Minibinder variants against ATP synthase mitochondrial F1 complex assembly factor 1

Target sequence, from the Pentapetalae protein and possibly a single domain of it: MKYIPGKVVINKSKECEDGTGMVFTSMDSTDIFVIPLWRGSGYTTMFVQVQTPHMVSTGLEDYKARGTQAAPYFIVSFYTEFAESKDLVLIRGDVVFTSKLTDSEAKWLLEAAQSFYLNDARYKLVERFKRQTHDFEFKDVLQVLDMPIL

Starting minibinder, 81 residues: QSKPFLILNRVPLEIIKAAEKLKSPKDYFIDGSIGERAKDKSKEELEELKEFVKKRGWDDEEEALKQLEEIYEEGLKEREQ

Predicted starting complex, target first:
């Protein structure tokens, strides 16, 4: 498949037996995190899955309710074909669930997600969420983003 | 389906190659973000990027090409004033 807007990366132990077109991806091989999206009077929490060259975002409540069947809200694709010749990377963002996420919110979410991989203190929160979940506190994410702790 | 939004970043090839050898997303971004916003876009670069977009066969090709033009025009304004 050349580009698959709306496709959610899922963990599935028997995907080939069922003959589905779903792409199998282990949770251990995919970076995941949770990022609050501020909306004036509070926030909603986004579940972000990063598997280079893609990033897929879904509402955490939808993911908890529907698991691998949750519709994606936002898909990012990184194109590196010009990296060698021009030192350029083309980044394409697609807001595929427009009633759930605006373009400006999606652009902010991409920048926020990248910041959690660039900064040592922020990346420790990513690692804690994945590997030491009992020690993870969402208030620390709010704090590094300068958001109110509710 | 909404319109795409496009971003162009300069990322030196050495950084991309170093990141591809690493097994952690943190190591992929260790020398910076996935590049900086490209500010020095040439007309030749614009035309090559447009040809790339046309080869992708995206349903929203016309919008994507428009956004590449807008990115180029923003860079020109910054360099002129």
């Amino acid at each position: 498949m050349k580009y698959i807007p709306g496709k959610v990366v899922i963990n599935k132990s028997k995907e080939c037996e069922d003959g589905t077109g779903m792409v199998f991806t282990s949770m251990d091989s995919t970076d995941i995190f949770v990022i609050p999206l501020w909306r004036g009077s509070g926030y909603t929490t986004m579940f972000v899955q990063v598997q280079t060259p893609h990033m897929v975002s879904t509402g955490l409540e939808d993911y908890k309710a529907r698991g691998t069947q949750a519709a994606p809200y936002f898909i990012v694709s990184f194109y590196t074909e010009f990296a060698e010749s021009k030192d350029l990377v083309l980044i394409r963002g697609d807001v595929v669930f427009t009633s759930k996420l605006t373009d400006s919110e999606a652009k902010w979410l991409l920048e926020a997600a990248q910041s959690f991989y660039l900064n040592d203190a922020r990346y420790k929160l990513v690692e804690r969420f994945k590997r030491q979940t009992h020690d993870f506190e969402f208030k620390d994410v709010l704090q590094v983003l300068d958001m109110p702790i509710l | 389906q909404s319109k795409p939004f496009l971003i162009l970043n300069r990322v030196p090839l050495e950084i991309i190659k170093a990141a591809e050898k690493l097994k952690s997303p943190k190591d992929y971004f260790i020398d910076g973000s996935i590049g900086e916003r490209a500010k020095d876009k040439s007309k030749e670069e614009l035309e090559e990027l447009k040809e790339f977009v046309k080869k992708r066969g995206w349903d929203d090709e016309e919008e994507a090409l428009k956004q590449l033009e807008e990115i180029y025009e923003e860079g020109l304004k910054e360099r002129e004033q």

The site centred on a target strand, L88 to V95, with the preceding loop and a helical surface running from A106 toward Y123. Binder strand 1, F5 to R10, paired with the target strand through backbone hydrogen bonds. Binder helix 2 faced target Y117 and Y123, while helix 3 covered target F82.

All structures and outcomes here were computed, and none came from a binding measurement. Each mutant was built on and compared with the template, meaning the best design up to that point.

K26R, in binder helix 2, ranked about level with the starting design. The lysine had rested against target Y123. Arginine kept that contact and added a salt bridge to target D120 and a hydrogen bond to the Y117 backbone, while the pose shifted. The extra bonds brought no clear advantage, and the template stayed unchanged.

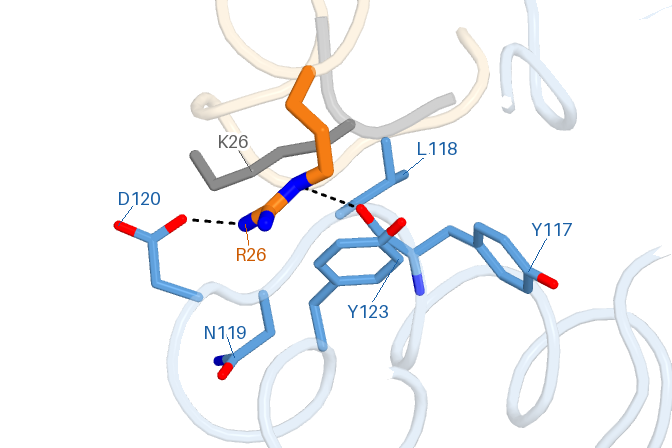
Binder K26R near target Y117, D120 and Y123, with the old side chain gray, the new one orange and target residues blue. These views use one predicted model apiece and draw its polar contacts as dashes; the text counts only contacts that most of the models share.

The mutant combining F5S in strand 1 with L68E in helix 4 ranked far lower. Binder F5 had lain against target F74, G93, A106 and K107, whereas L68 only grazed target L90. The mutant could not be placed reliably. Losing the aromatic ring was a plausible cause, but the new charge in helix 4 could also have contributed.

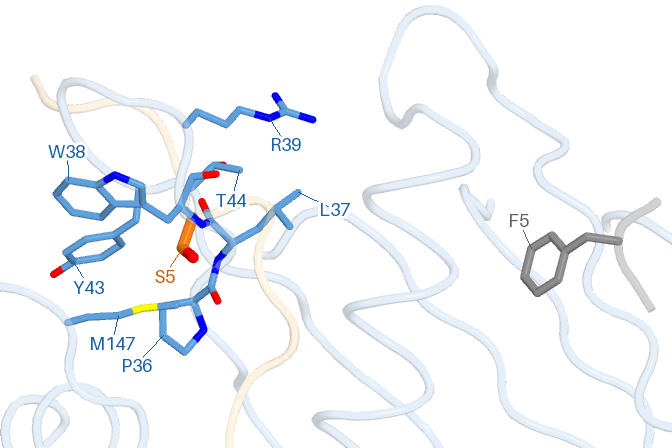
Binder F5S, overlaid on the earlier pose, with target W38, R39 and Y43.

D31L, in binder helix 2, was predicted to bind more tightly and became the template. The aspartate had made no lasting target contact, while leucine lightly touched target T80 and V89. Elsewhere, binder G32 gained a backbone hydrogen bond to target Q114 and binder I16 reached target D87, though binder L13 loosened from target E84. A nonpolar side chain may have suited the neighbourhood of V89 better than a carboxylate, which is costly to remove from water.

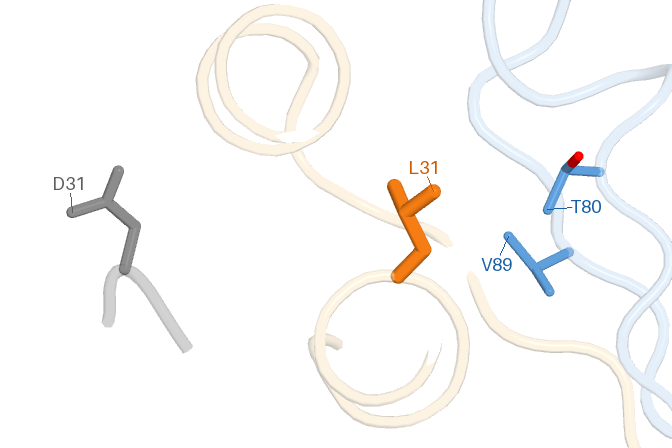
Binder D31L beside target T80 and V89, with the old binder overlaid on the new pose.

Together, F5D and R10A were predicted to destabilize the complex greatly. These edits removed the ring lying against target F74 at one end of strand 1, and the arginine bonded to target D87 and the K86 backbone at the other. No dependable pose emerged, and the two effects could not be separated.

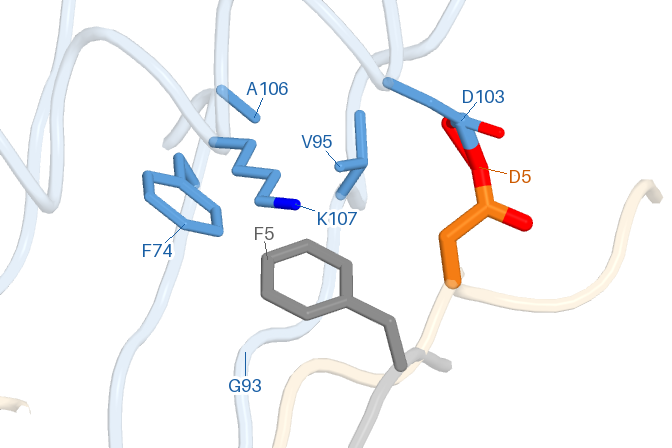
Binder F5D with target F74, G93 and K107.

L8Y, in the middle of strand 1, ranked far worse. The leucine had nestled against target L88 and L90, and with tyrosine the binding arrangement became uncertain. This aliphatic patch probably had little room for a rigid ring with a polar tip.

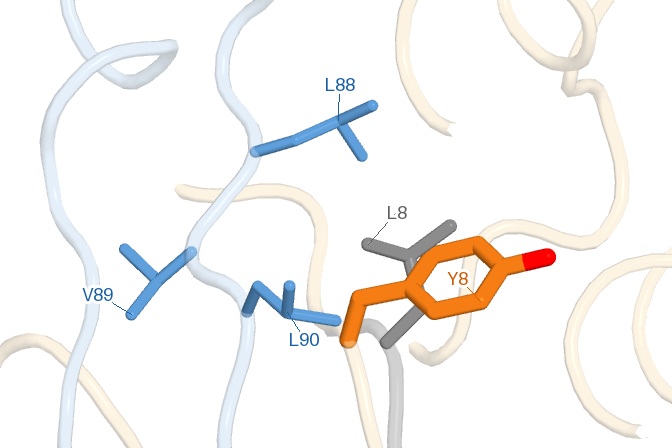
Binder L8Y with target L88, V89 and L90.

Pairing L8V with L68A gave much weaker predicted binding. Both binder leucines had been near target L90, the second only marginally, and the mutant had no trustworthy placement. Valine may have been too short to reach the patch, or alanine may have weakened the binder's own fold.

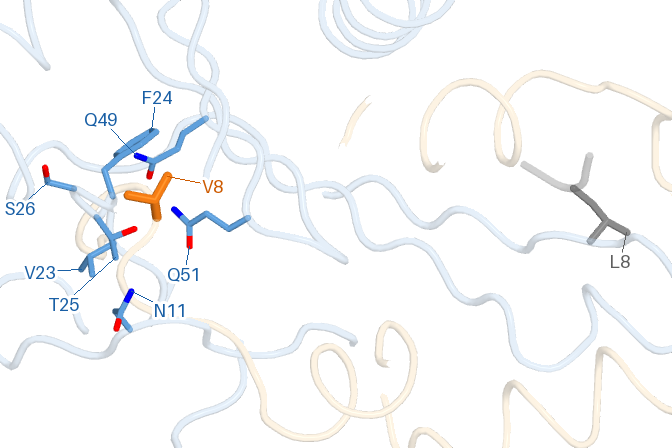
Binder L8V, overlaid on the earlier pose, with target V23, F24 and T25.

The mutant carrying Q1V at the N terminus and D60S in a loop ranked lower. Valine lost a glancing contact with target T98. Serine replaced the salt bridge to target R92 with a hydrogen bond, although it also removed a charge lying close to acidic target D94. The pose moved, and hydrogen bonds to target D103 and Q114 disappeared. The lost ion pair may have mattered, but neither edit was tested alone.

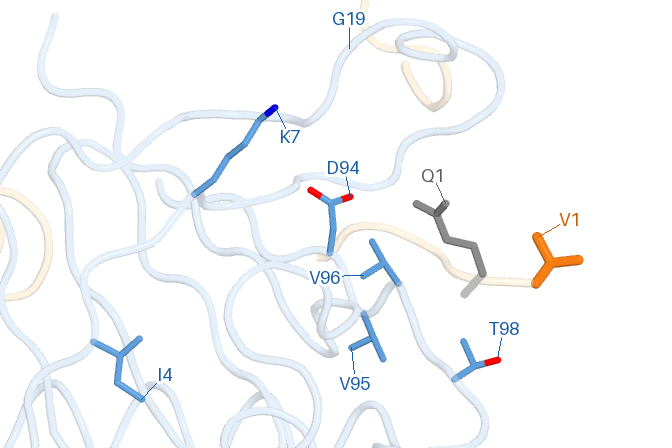
Binder Q1V with target V95, V96 and T98.

I7W in strand 1 with F52R in helix 3 was predicted to bind far worse. Binder I7 had met target I91 through both backbone and side chain, and F52 had sat among target Y79, E81, F82 and L90. The mutant's position was unresolved. Extra bulk on the strand or a charge in that largely hydrophobic patch could each have been responsible.

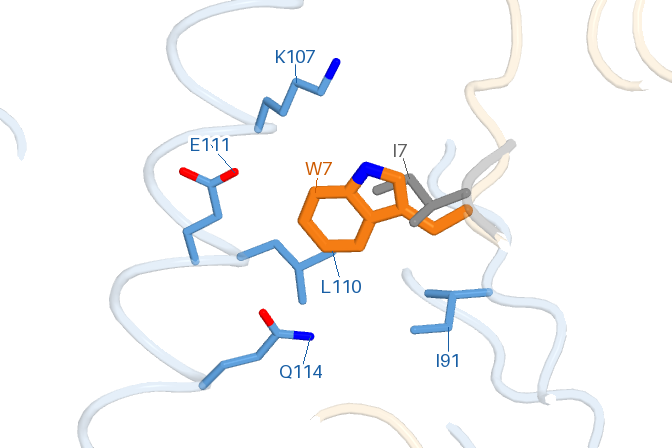
Binder I7W with target I91, L110 and Q114.

F5Y ranked below the template. Tyrosine preserved the contacts with target F74, G93 and K107, including the backbone hydrogen bond, and binder S2 gained a bond to the target V95 backbone. The contacts did not explain the drop, though partly burying a hydroxyl may have carried a cost.

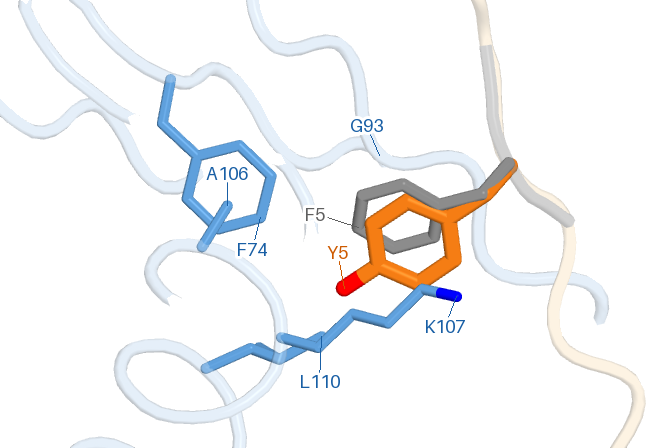
Binder F5Y with target F74, G93 and K107.

I16D, in helix 1, left the ranking essentially unchanged and was not kept. Isoleucine had touched target A83 and D87, whereas aspartate put a like charge near D87. Some contacts with target V89 and Q114 also lapsed. That these changes cost so little suggested a tolerant position.

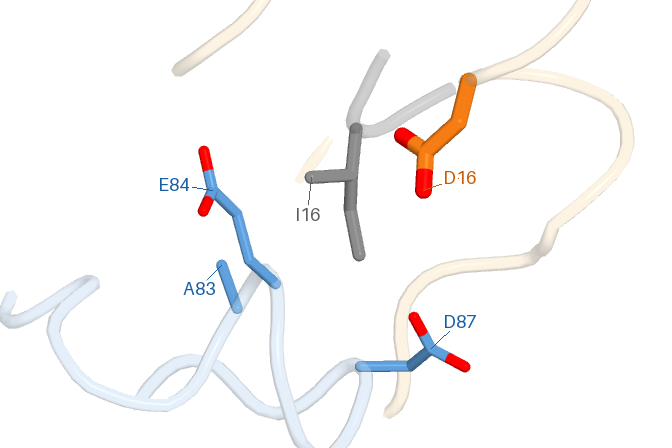
Binder I16D with target A83, E84 and D87.

Reversing a charge on strand 1 with R10E was predicted to weaken binding. Arginine had formed a salt bridge with target D87, bonded to the K86 backbone and leaned on L88. Glutamate merely brushed D87 and L88. It could not donate a hydrogen bond to a backbone carbonyl and was probably a poor match for this acidic spot.

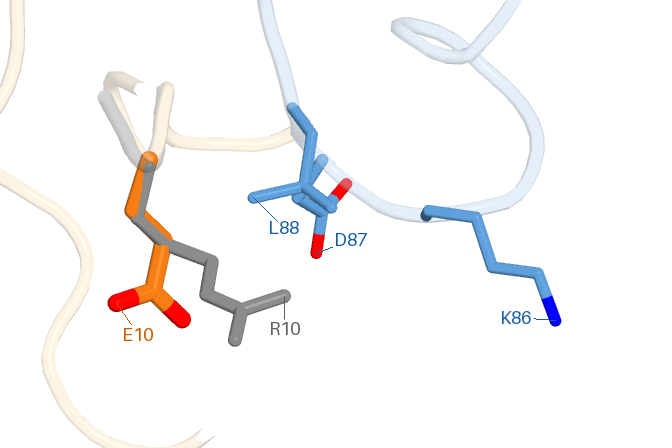
Binder R10E with target K86, D87 and L88.

The loop edits Q1L and W58K together ranked far lower. Binder Q1 had only skimmed target T98, while W58 had lain against target Y79 and R92. No reliable pose was obtained. Trading a broad ring for a positive charge beside R92 seemed the likelier cause, although the pairing left that unproven.

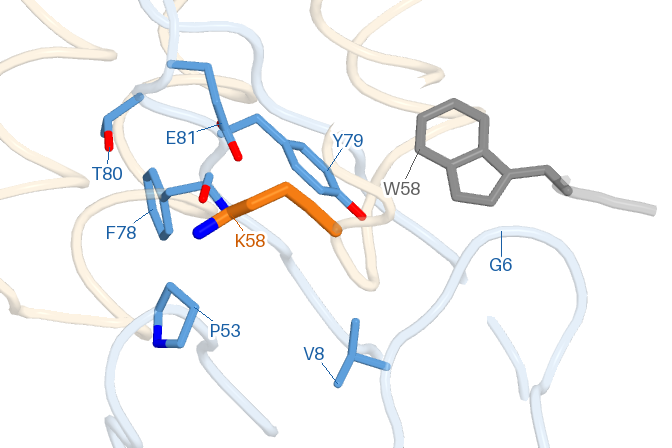
Binder W58K, overlaid on the earlier pose, with target F78, Y79 and T80.

With L6K in strand 1, predicted binding was far weaker. Leucine had spanned target L90 and R92, and the lysine mutant could not be positioned with any certainty. The edit probably both removed hydrophobic cover from L90 and introduced repulsion with R92.

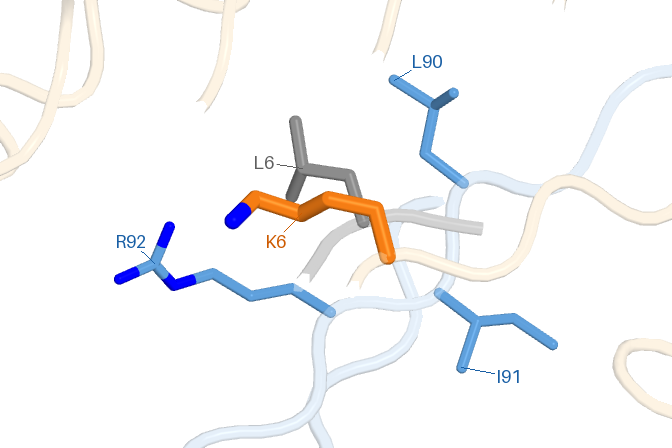
Binder L6K with target L90, I91 and R92.

V11R, just after strand 1, combined with I16Y ranked about the same, so neither was carried forward. Arginine retained the backbone hydrogen bond to target D87 but lost valine's contact with V89. Tyrosine kept target A83 and gave up D87. A new backbone bond from binder L13 to target D87 may have helped offset these losses.

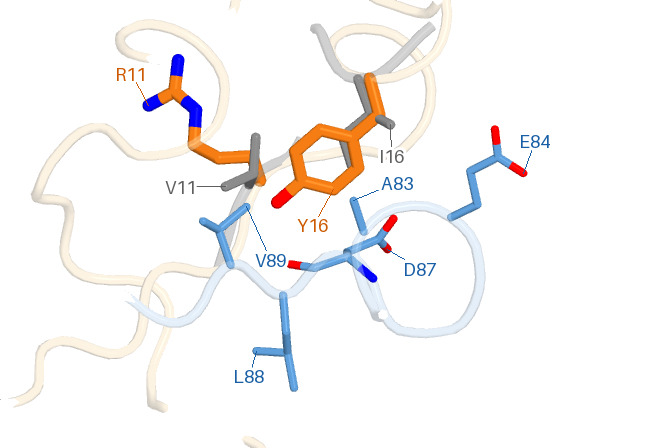
Binder V11R and I16Y with target A83, D87 and V89.

L13K in helix 1 with K26R in helix 2 ranked far higher, and both entered the template. Where leucine had hardly reached target E84, lysine formed a salt bridge with target D87. Binder R26 kept the contacts with target Y117 and Y123, adding a salt bridge to D120 and hydrogen bonds to the Y117 and L118 backbones. Binder Y28 also gained contact with target F78. Since K26R alone had been neutral in the starting design, the gain may have come from K13, or from the two charges acting together in the D31L background.

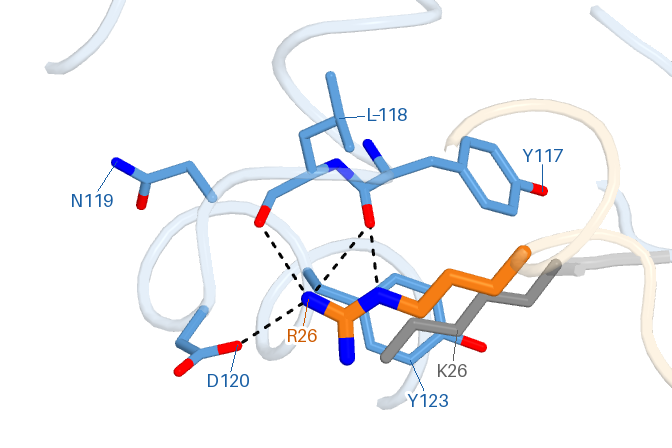
Binder K26R with target Y117, L118, D120 and Y123.

The mutant with P25L in helix 2 and L68F in helix 4 ranked much worse. Binder L25 still touched target D31 and V50 but exchanged T52 for Y117, and binder F68 made fuller contact with target L90. Meanwhile, binder R26 lost its bond to target L118, and binder Y28 left target F78. Either replacing the proline or enlarging residue 68 might have disturbed the seating of helix 2.

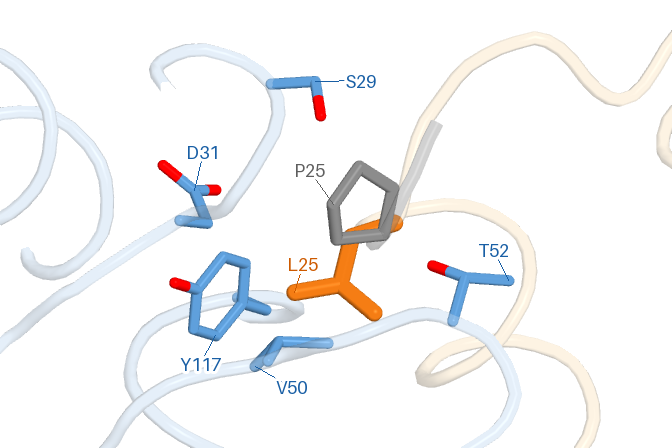
Binder P25L with target D31, V50, T52 and Y117.

K41L, in a binder loop, was predicted to stabilize the complex and was kept. Lysine had no persistent partner on the target, whereas leucine settled against target L88. This probably extended the hydrophobic patch around binder L8, outweighing a lost contact between binder P25 and target V50.

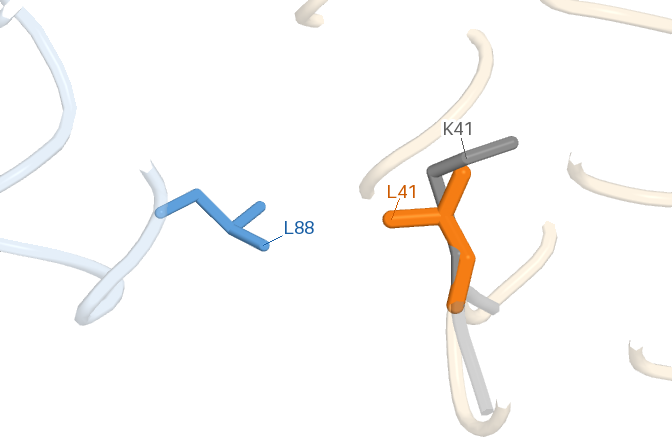
Binder K41L with target L88.

R10H ranked worse than this template. Histidine stayed against target D87 and L88 but lacked arginine's hydrogen bond to the K86 backbone. Glutamate had lost the same bond, suggesting that the position favored a long hydrogen-bond donor.

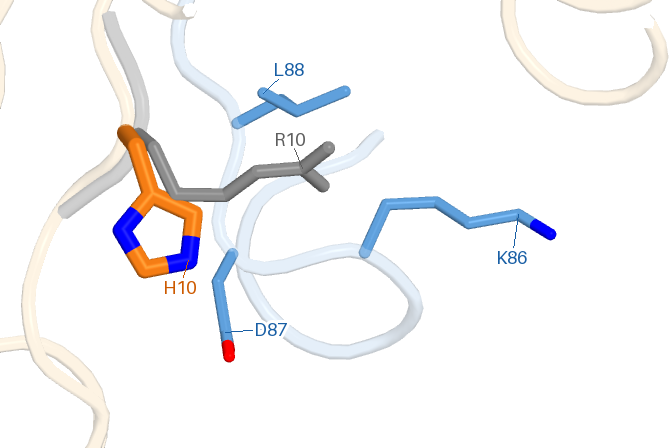
Binder R10H with target K86, D87 and L88.

The best design overall carried L13K, K26R, D31L and K41L, and ranked far above the start: QSKPFLILNRVPKEIIKAAEKLKSPRDYFILGSIGERAKDLSKEELEELKEFVKKRGWDDEEEALKQLEEIYEEGLKEREQ

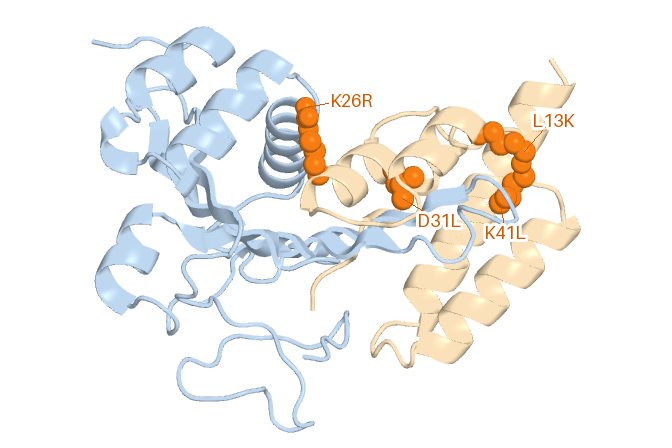
The final complex, with the target pale blue, the binder pale orange and side chains that differ from the start as orange spheres.

The predictions favored a binder strand paired with the target's and carrying well-fitted hydrophobic side chains: F5 against target F74, L6 against L90 and R92, and L8 against L88 and L90. Nearby, they favored leucine at binder positions 31 and 41, facing target T80 and L88, and arginine at 10 to reach the target K86 backbone. Binder K13 and R26, opposite target D87 and D120, were favored as a pair. Binder Y28, F29, F52 and W58 supplied broad aromatic contacts, though none was tested singly, while position 16 tolerated quite different side chains.

The predictions argued against tyrosine at binder positions 5 or 8, lysine at 6, and glutamate or histidine at 10. On the less certain evidence of double mutants, they also disfavored small polar residues at 5, shortening L8, enlarging I7, positive charges at 52 or 58, and replacing P25, D60 or L68.